A tryptophan sits on a strand at the binding site, next to loops that mix hydrophobic side chains with charged ones. It belongs to our target, the dinitrogenase iron-molybdenum cofactor biosynthesis domain-containing protein from Caldithrix abyssi DSM 13497, and facing it is an 80-residue minibinder. Nothing here has been measured: the structures and every effect on binding are computed.

The target sequence is MKVAIPVWKNRVAPLFDVCSVVKILDTNQQWAPAKTLELKRSSVGQRLSALYDAGVEVVVCNGISLFLKCCLQSRSILVFCDQDGSEKEVIRRIKDELQLINEQM

The starting binder is MVDDKTAKEILSAIRKGDLEKASKILSKEYGFPEMVKIFIEFLYDAPLSGEKDSPETLELLKNAILIFSEHLARKKARLQ

Predicted structure:
């Protein structure tokens, strides 16, 4: 699976809608970094298109608008919001959640 | 929701680099002083970096605060 995480200073960025950098991790490559998206000054539509074109299946974020969350969910993208903390700590917490989802098909 | 006067005060403080003042104004309204401090630093460092003082910049700040305040409201509800 491709997992997108908005990042800022080794943290999950406080707000997805205006973040500048999104890291894409590949769970099939032991969560190795696959791509980095530079989204500074991008519109909401451009952010969505960048995620869709990258084949993102999961978004892990902190704050996010309802509109953007609904757009992602309409494309069957899983959204784990309200994930405050360092990138590493948040990834550790989410690995168990994603393992359960993969086992359930 | 913050009004225009409060949003202008926060924007002015961020522009001057007085992030403590901006954080105090916002956390007085919504609480969560540590989360607010991080959010203000984030706004200063990236979304508002290099932006001119304009009606568009003020609307960006107001929208960002609105979305962030909704996030804080969900967190507060979980703690109660």
């Amino acid at each position: 699976m491709k997992v997108a995480i908005p990042v800022w200073k080794n943290r999950v960025a406080p707000l997805f809608d205006v973040c500048s950098v999104v890291k894409i991790l590949d769970t099939n490559q032991q969560w190795a970094p696959a791509k980095t998206l530079e989204l500074k000054r991008s519109s909401v539509g451009q952010r969505l298109s960048a995620l869709y074109d990258a084949g993102v299946e999961v978004v892990v974020c902190n704050g996010i608008s309802l509109f953007l969350k609904c757009c992602l969910q309409s494309r069957s993208i899983l959204v784990f919001c309200d994930q405050d903390g360092s990138e590493k700590e948040v990834i550790r917490r989410i690995k168990d959640e994603l393992q359960l989802i993969n086992e359930q098909m | 929701m913050v009004d225009d006067k409060t949003a202008k005060e926060i924007l002015s403080a961020i522009r001057k680099g007085d992030l403590e003042k901006a954080s105090k104004i916002l956390s007085k309204e919504y609480g969560f002083p540590e989360m607010v401090k991080i959010f203000i630093e984030f706004l200063y460092d990236a979304p508002l970096s290099g932006e001119k003082d304009s009606p568009e910049t003020l609307e960006l700040l107001k929208n960002a605060i609105l979305i962030f305040s909704e996030h804080l409201a969900r967190k507060k509800a979980r703690l109660q």

From the binder's third helix, Ile38 lies against the target's Arg11, Glu41 and Asp45 meet its Trp8, and Phe42 covers its Trp8, Pro14, Val18 and Cys19. From the fourth helix, Ile67 rests near the target's Leu15, while His71, Arg74 and Arg78 converge on its Asp82. Each variant is compared with the baseline, the best design so far, and changes always refer to the binder.

If D45M+A64V+R74K+R78Q is tested, it should come out far behind the baseline. Met45 still touches the target's Trp8 but cannot keep the aspartate's hydrogen bond. Lys74 preserves the salt bridge to the target's Asp82, whereas neutral Gln78 gives its bridge up. Val64 gains contact with the target's Val18, but the lost polar bonds may outweigh that.

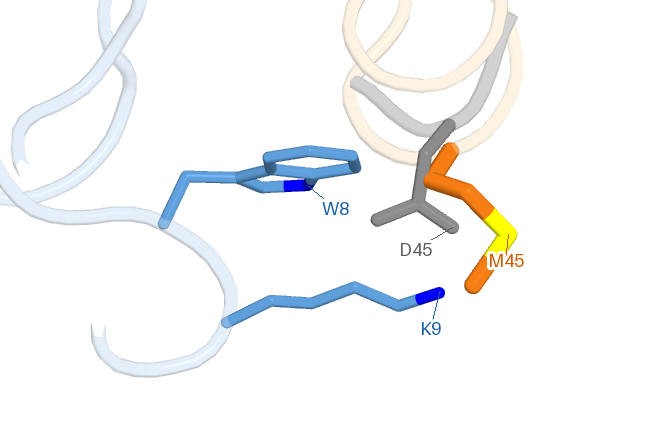
D45M beside the target's Trp8 and Lys9, with the old side chain gray, the new one orange and target residues blue. Dashes in these pictures mark polar contacts in a single prediction; some don't hold up in repeat predictions, and the text doesn't count them.

Consider I38L+F42H, which is predicted to improve binding. Leu38 keeps the contact with the target's Arg11 and extends to its Trp8. His42 still covers the target's Trp8, Pro14 and Val18, though it loses Cys19, and the binder's Phe39 and Phe68 settle against the target's Pro14. The helices may simply seat better, but neither change can be credited separately. Both enter the baseline.

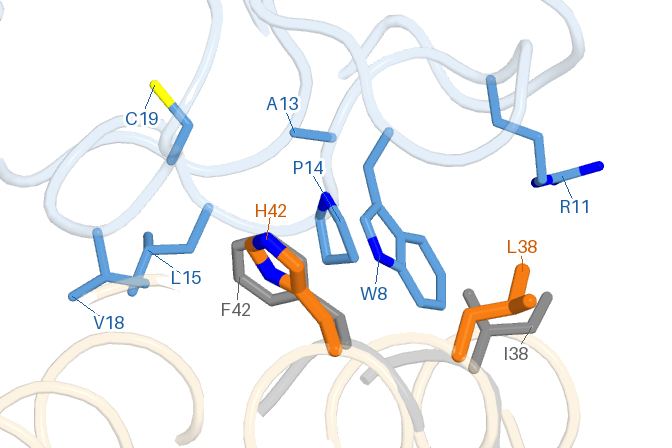
F42H and I38L among the target's Trp8, Arg11, Pro14, Val18 and Cys19.

In the F39M+G50Y+I67M+K75R variant, the modelled interaction with the target is greatly weakened. Met39 retains the target's Pro14 and Leu15, and Met67 spreads onto its Gly63 and Ile64, while Tyr50 and Arg75 only skim the surface. The binder's Asp45 loses its hydrogen bond to the target's Trp8. Flexible methionines may fit less firmly than the side chains they replace, though the contacts hardly explain so large a drop.

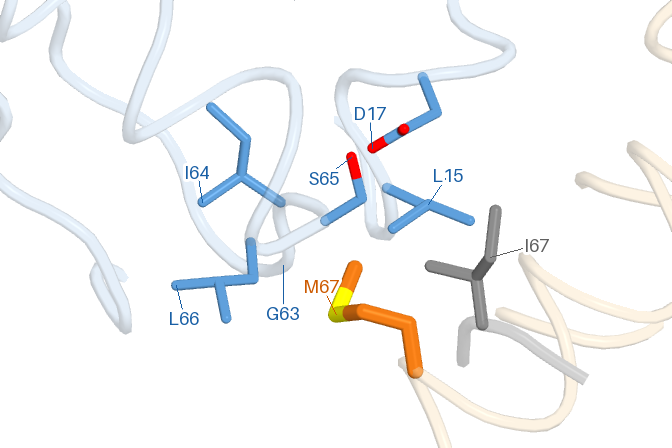
I67M near the target's Leu15, Gly63, Ile64 and Ser65.

For the E41V+P47D+A64W+I67Y variant, binding probably deteriorates sharply. The binder cannot be placed with confidence, so there are no new contacts to read. In the baseline, Glu41 lies against the target's Trp8, Ala64 just reaches its Leu15 and Val18, and Ile67 touches its Leu15 and Ser65. Two big rings on the fourth helix could crowd that surface, but this is conjecture.

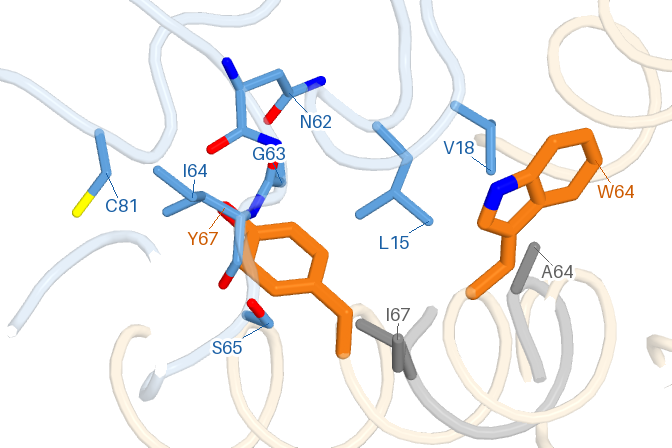
I67Y and A64W laid onto the earlier design's pose, near the target's Leu15, Val18, Ile64 and Ser65.

S49E+K75E seems, in the prediction, to hurt binding badly. Glu49, in the loop between the two helices, actually gains a salt bridge to the target's Lys40 and a backbone hydrogen bond with its Arg41. Glu75, like the lysine before it, makes no lasting contact. It does bring negative charge toward the target's Asp82 and Asp84, so repulsion is a plausible cause.

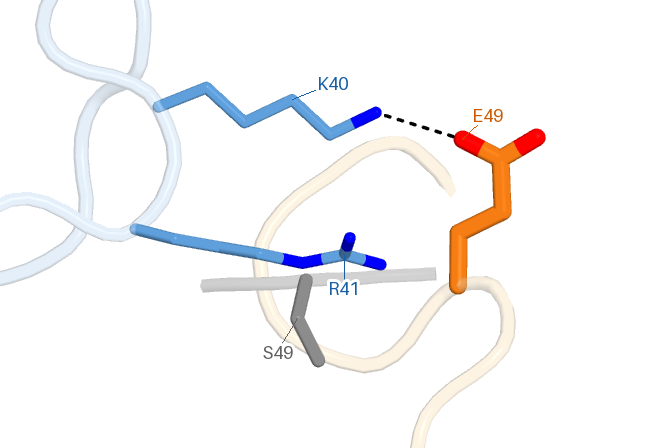
S49E by the target's Lys40 and Arg41, with the old binder laid onto the new pose.

A46K+F68H, placed in the baseline, shifts predicted binding very unfavorably, and no reliable complex emerges. The loop residue Ala46 only grazes the target's Lys40, so a lysine there could bring like charges together. Phe68 lies on the target's Pro14 and Leu15, a greasy surface that may suit histidine less well. Either could be responsible.

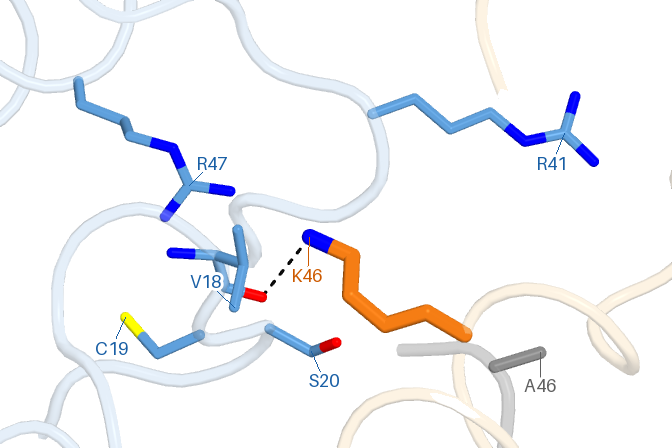
A46K near the target's Val18, Ser20 and Arg41.

Tested alone, H71Y should come out ahead of the baseline. Tyrosine keeps the histidine's hydrogen bonds to the target's Asn62 and Asp82 and its contact with Gly63, and the binder's Arg74 now reaches the target's Leu66. Since glycine leaves the backbone exposed, my inference is that the larger ring covers this spot better. Tyr71 is carried forward.

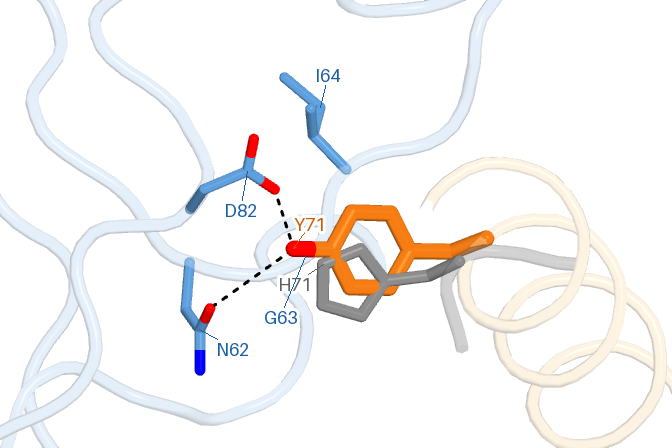
H71Y with the target's Asn62, Gly63, Ile64 and Asp82.

Take H42F+S49E+G50E+F68Y, which is expected to improve binding. The restored Phe42 adds the target's Ala13 and Cys19 to the histidine's contacts with Trp8, Pro14 and Val18, as suits a nonpolar ring in a hydrophobic patch. Tyr68 stays on the target's Leu15, and neither glutamate finds a stable partner. Phe42 is the most visible gain, but it is not isolated, and all four changes join the baseline.

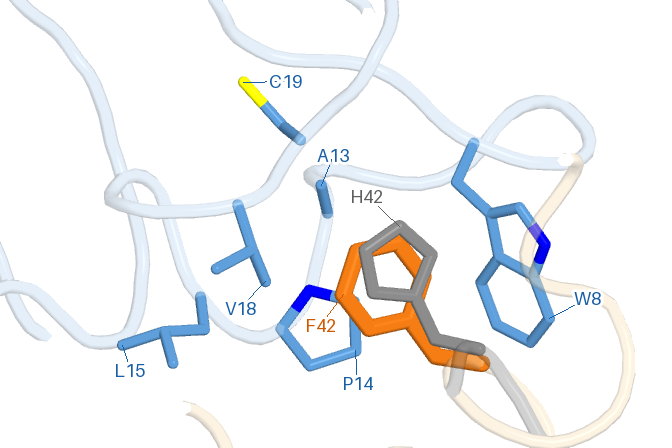
H42F among the target's Trp8, Ala13, Pro14, Val18 and Cys19.

With E49R+Y68L, the computed interaction is much weaker. Arg49 is as unattached as the glutamate was, but Leu68 loses the ring's contact with the target's Leu15. On the same helix, Ala64 leaves the target's Val18, and Tyr71 lets go of its Gly63 and Asp82. A new salt bridge from Glu50 to the target's Arg41 does not appear to compensate. Perhaps the ring at 68 helps seat the whole helix.

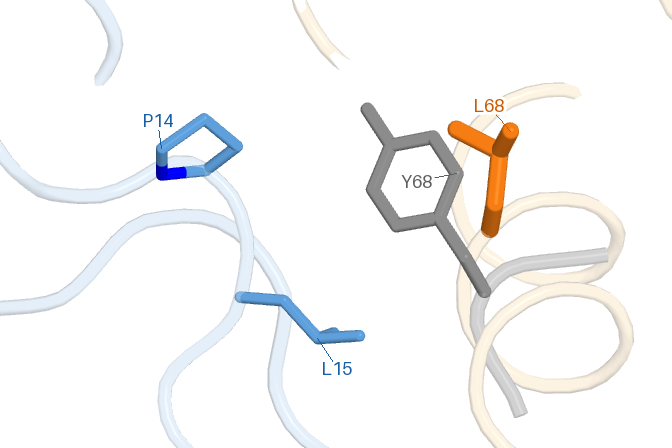
Y68L beside the target's Pro14 and Leu15.

For L38Y+F39I+A64Y+R78G, binding probably deteriorates. Tyr38 engages more than leucine does, hydrogen bonding to the target's backbone at Trp8 and Val12, and Tyr64 keeps contact with its Val18. However, Ile39 no longer reaches the target's Leu15, and Gly78 gives up the salt bridge to its Asp82. Glycine may also loosen the helix, so any benefit from Tyr38 could be masked.

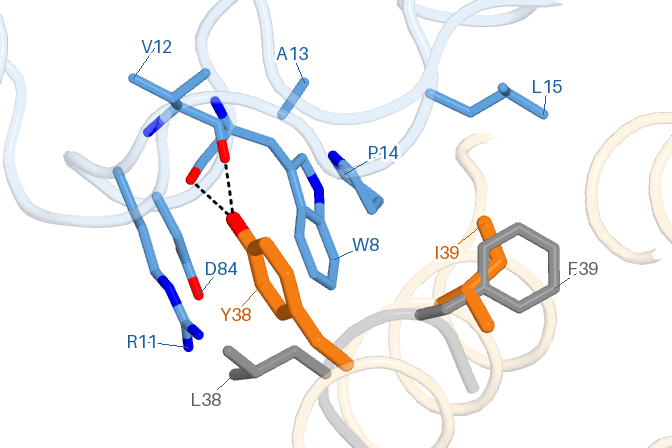
L38Y and F39I near the target's Trp8, Arg11, Val12, Pro14 and Leu15.

L38R+L48E+A64F+K75A looks very damaging to predicted binding, leaving the binder's position uncertain. Arg38 would put a positive charge near the target's Arg11, and Phe64 would add bulk at its Val18. Ala75 removes the salt bridge that Lys75 makes to the target's Asp82 in this baseline, while Glu48 replaces a leucine at the fringe of the interface. Their effects cannot be separated.

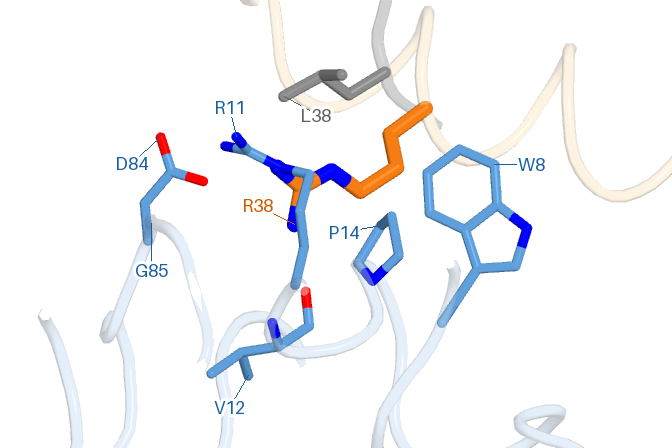
L38R laid onto the earlier design's pose, near the target's Trp8, Arg11 and Asp84.

Introducing F42K+I67L moves computed binding strongly in the unfavorable direction. Lys42 holds none of the hydrophobic patch that phenylalanine covers, and the binder's Asp45 comes away from the target's Trp8. Leu67 trades the target's Leu15 and Ser65 for its Asp17. I suspect the lysine most, since burying a charge against nonpolar side chains is costly.

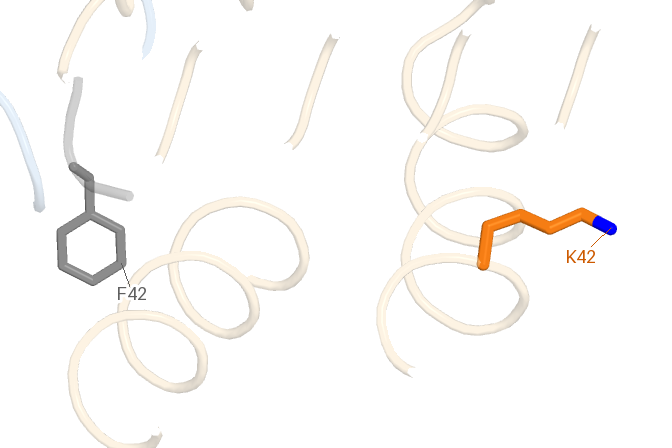
F42K with the old binder laid onto the new pose, and no target residue close enough to be drawn.

L38E+F39Y+D45N+Y71K should finish well behind the baseline. Lys71 forms a salt bridge with the target's Asp82 but abandons its Gly63. Tyr39 keeps the target's Pro14 and loses Leu15, Asn45 leaves its Trp8, and Glu38 makes only glancing contact. The binder shifts, and its Ile67 and Tyr68 also come off the target's Leu15. A new charge pair seems a poor exchange for that packing.

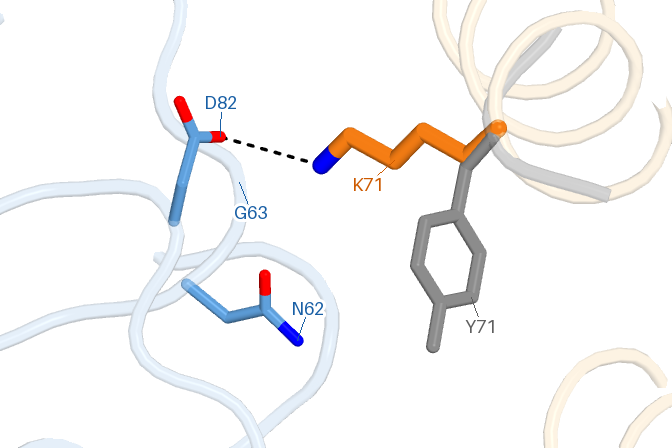
Y71K near the target's Asn62, Gly63 and Asp82, with the old binder laid onto the new pose.

Consider S54D, which is predicted to worsen binding greatly. Neither serine nor aspartate at this loop position holds onto the target. Elsewhere, the binder's Phe39 loses the target's Pro14 while a few other hydrophobic contacts form. These contacts do not explain the result; the serine may help shape the loop leading into the fourth helix.

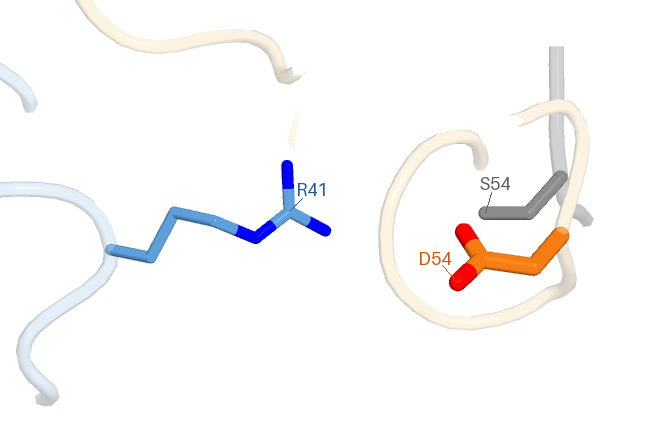
S54D with the target's Arg41.

In the Y71F+K75R variant, the modelled interaction is about preserved. Phe71 cannot hydrogen bond to the target's Asp82, yet it lies against that residue, Asn62 and Gly63. Arg75 keeps the lysine's salt bridge to the target's Asp82. This suggests that the ring at 71 matters more than its hydroxyl, unless the arginine is compensating. Neither change is kept.

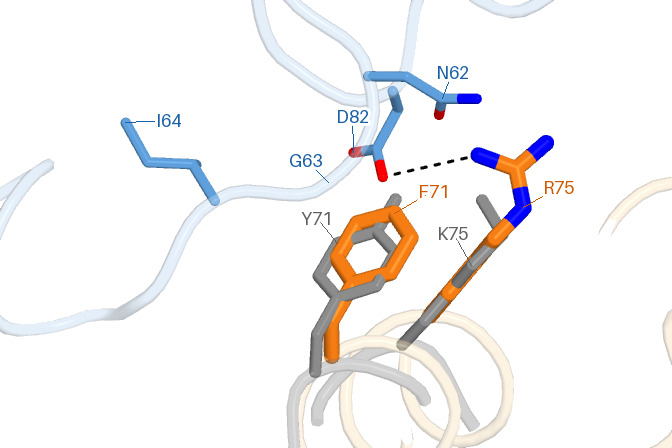
Y71F and K75R with the target's Asn62, Gly63 and Asp82.

With K75R alone, binding probably persists about unchanged. Arginine moves the salt bridge from the target's Asp82 to its Asp84, still touches Asp82, and hydrogen bonds to Asn62. Either positive side chain seems to suit this acidic corner, which makes compensation in the previous variant less likely. The baseline keeps Lys75.

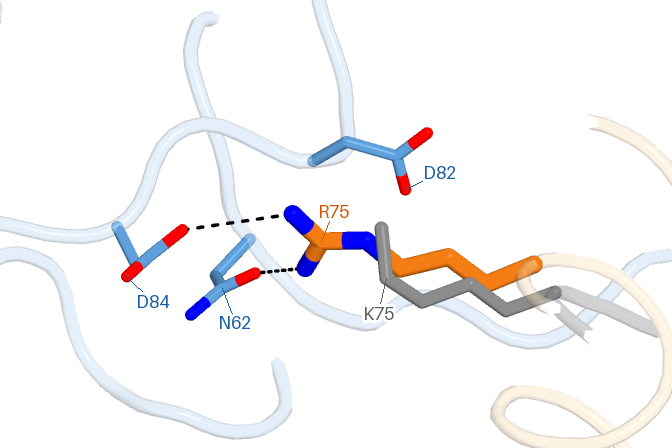
K75R with the target's Asn62, Asp82 and Asp84.

The best design overall is therefore the baseline reached with H42F+S49E+G50E+F68Y. It differs from the start by I38L+S49E+G50E+F68Y+H71Y, has a confidently modelled interface, and is predicted to bind far better.

Its sequence is MVDDKTAKEILSAIRKGDLEKASKILSKEYGFPEMVKLFIEFLYDAPLEEEKDSPETLELLKNAILIYSEYLARKKARLQ

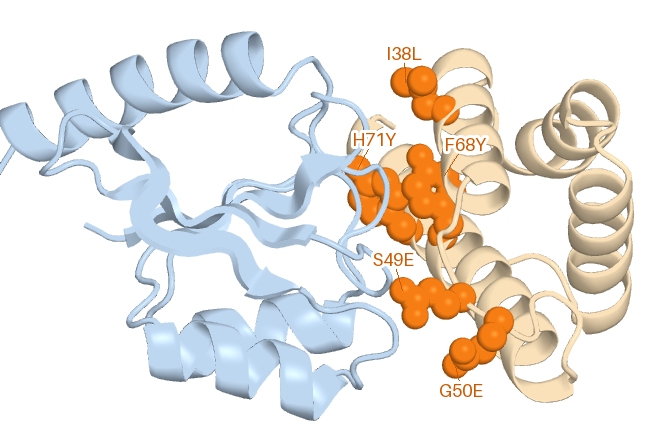
The whole final complex, with the target pale blue, the binder pale orange and the side chains that differ from the start as orange spheres.

For this target, the predictions favor aromatic cover of the hydrophobic patch running from Trp8 through Pro14 and Leu15 to Val18 and Cys19. The binder's Phe42 is central, although histidine is tolerated there. Phe39, Ile67 and a phenylalanine or tyrosine at 68 cover the target's Leu15, while Glu41 and Asp45 flank its Trp8. The best-isolated gain is a six-membered ring at binder position 71, over the target's Gly63, with the hydroxyl apparently optional. Beside it, the predictions favor positive side chains at 74, 75 and 78, facing the target's acidic corner around Asp82.

The things to avoid are less certain, because most come from combined changes: a charge at binder position 38 or 42, a large ring at 64, loss of the ring at 68 or 71, an acid at 75, and removal of Arg78. Ser54 is best left in place, since aspartate there is enough for a large predicted loss, even without a lasting contact with the target.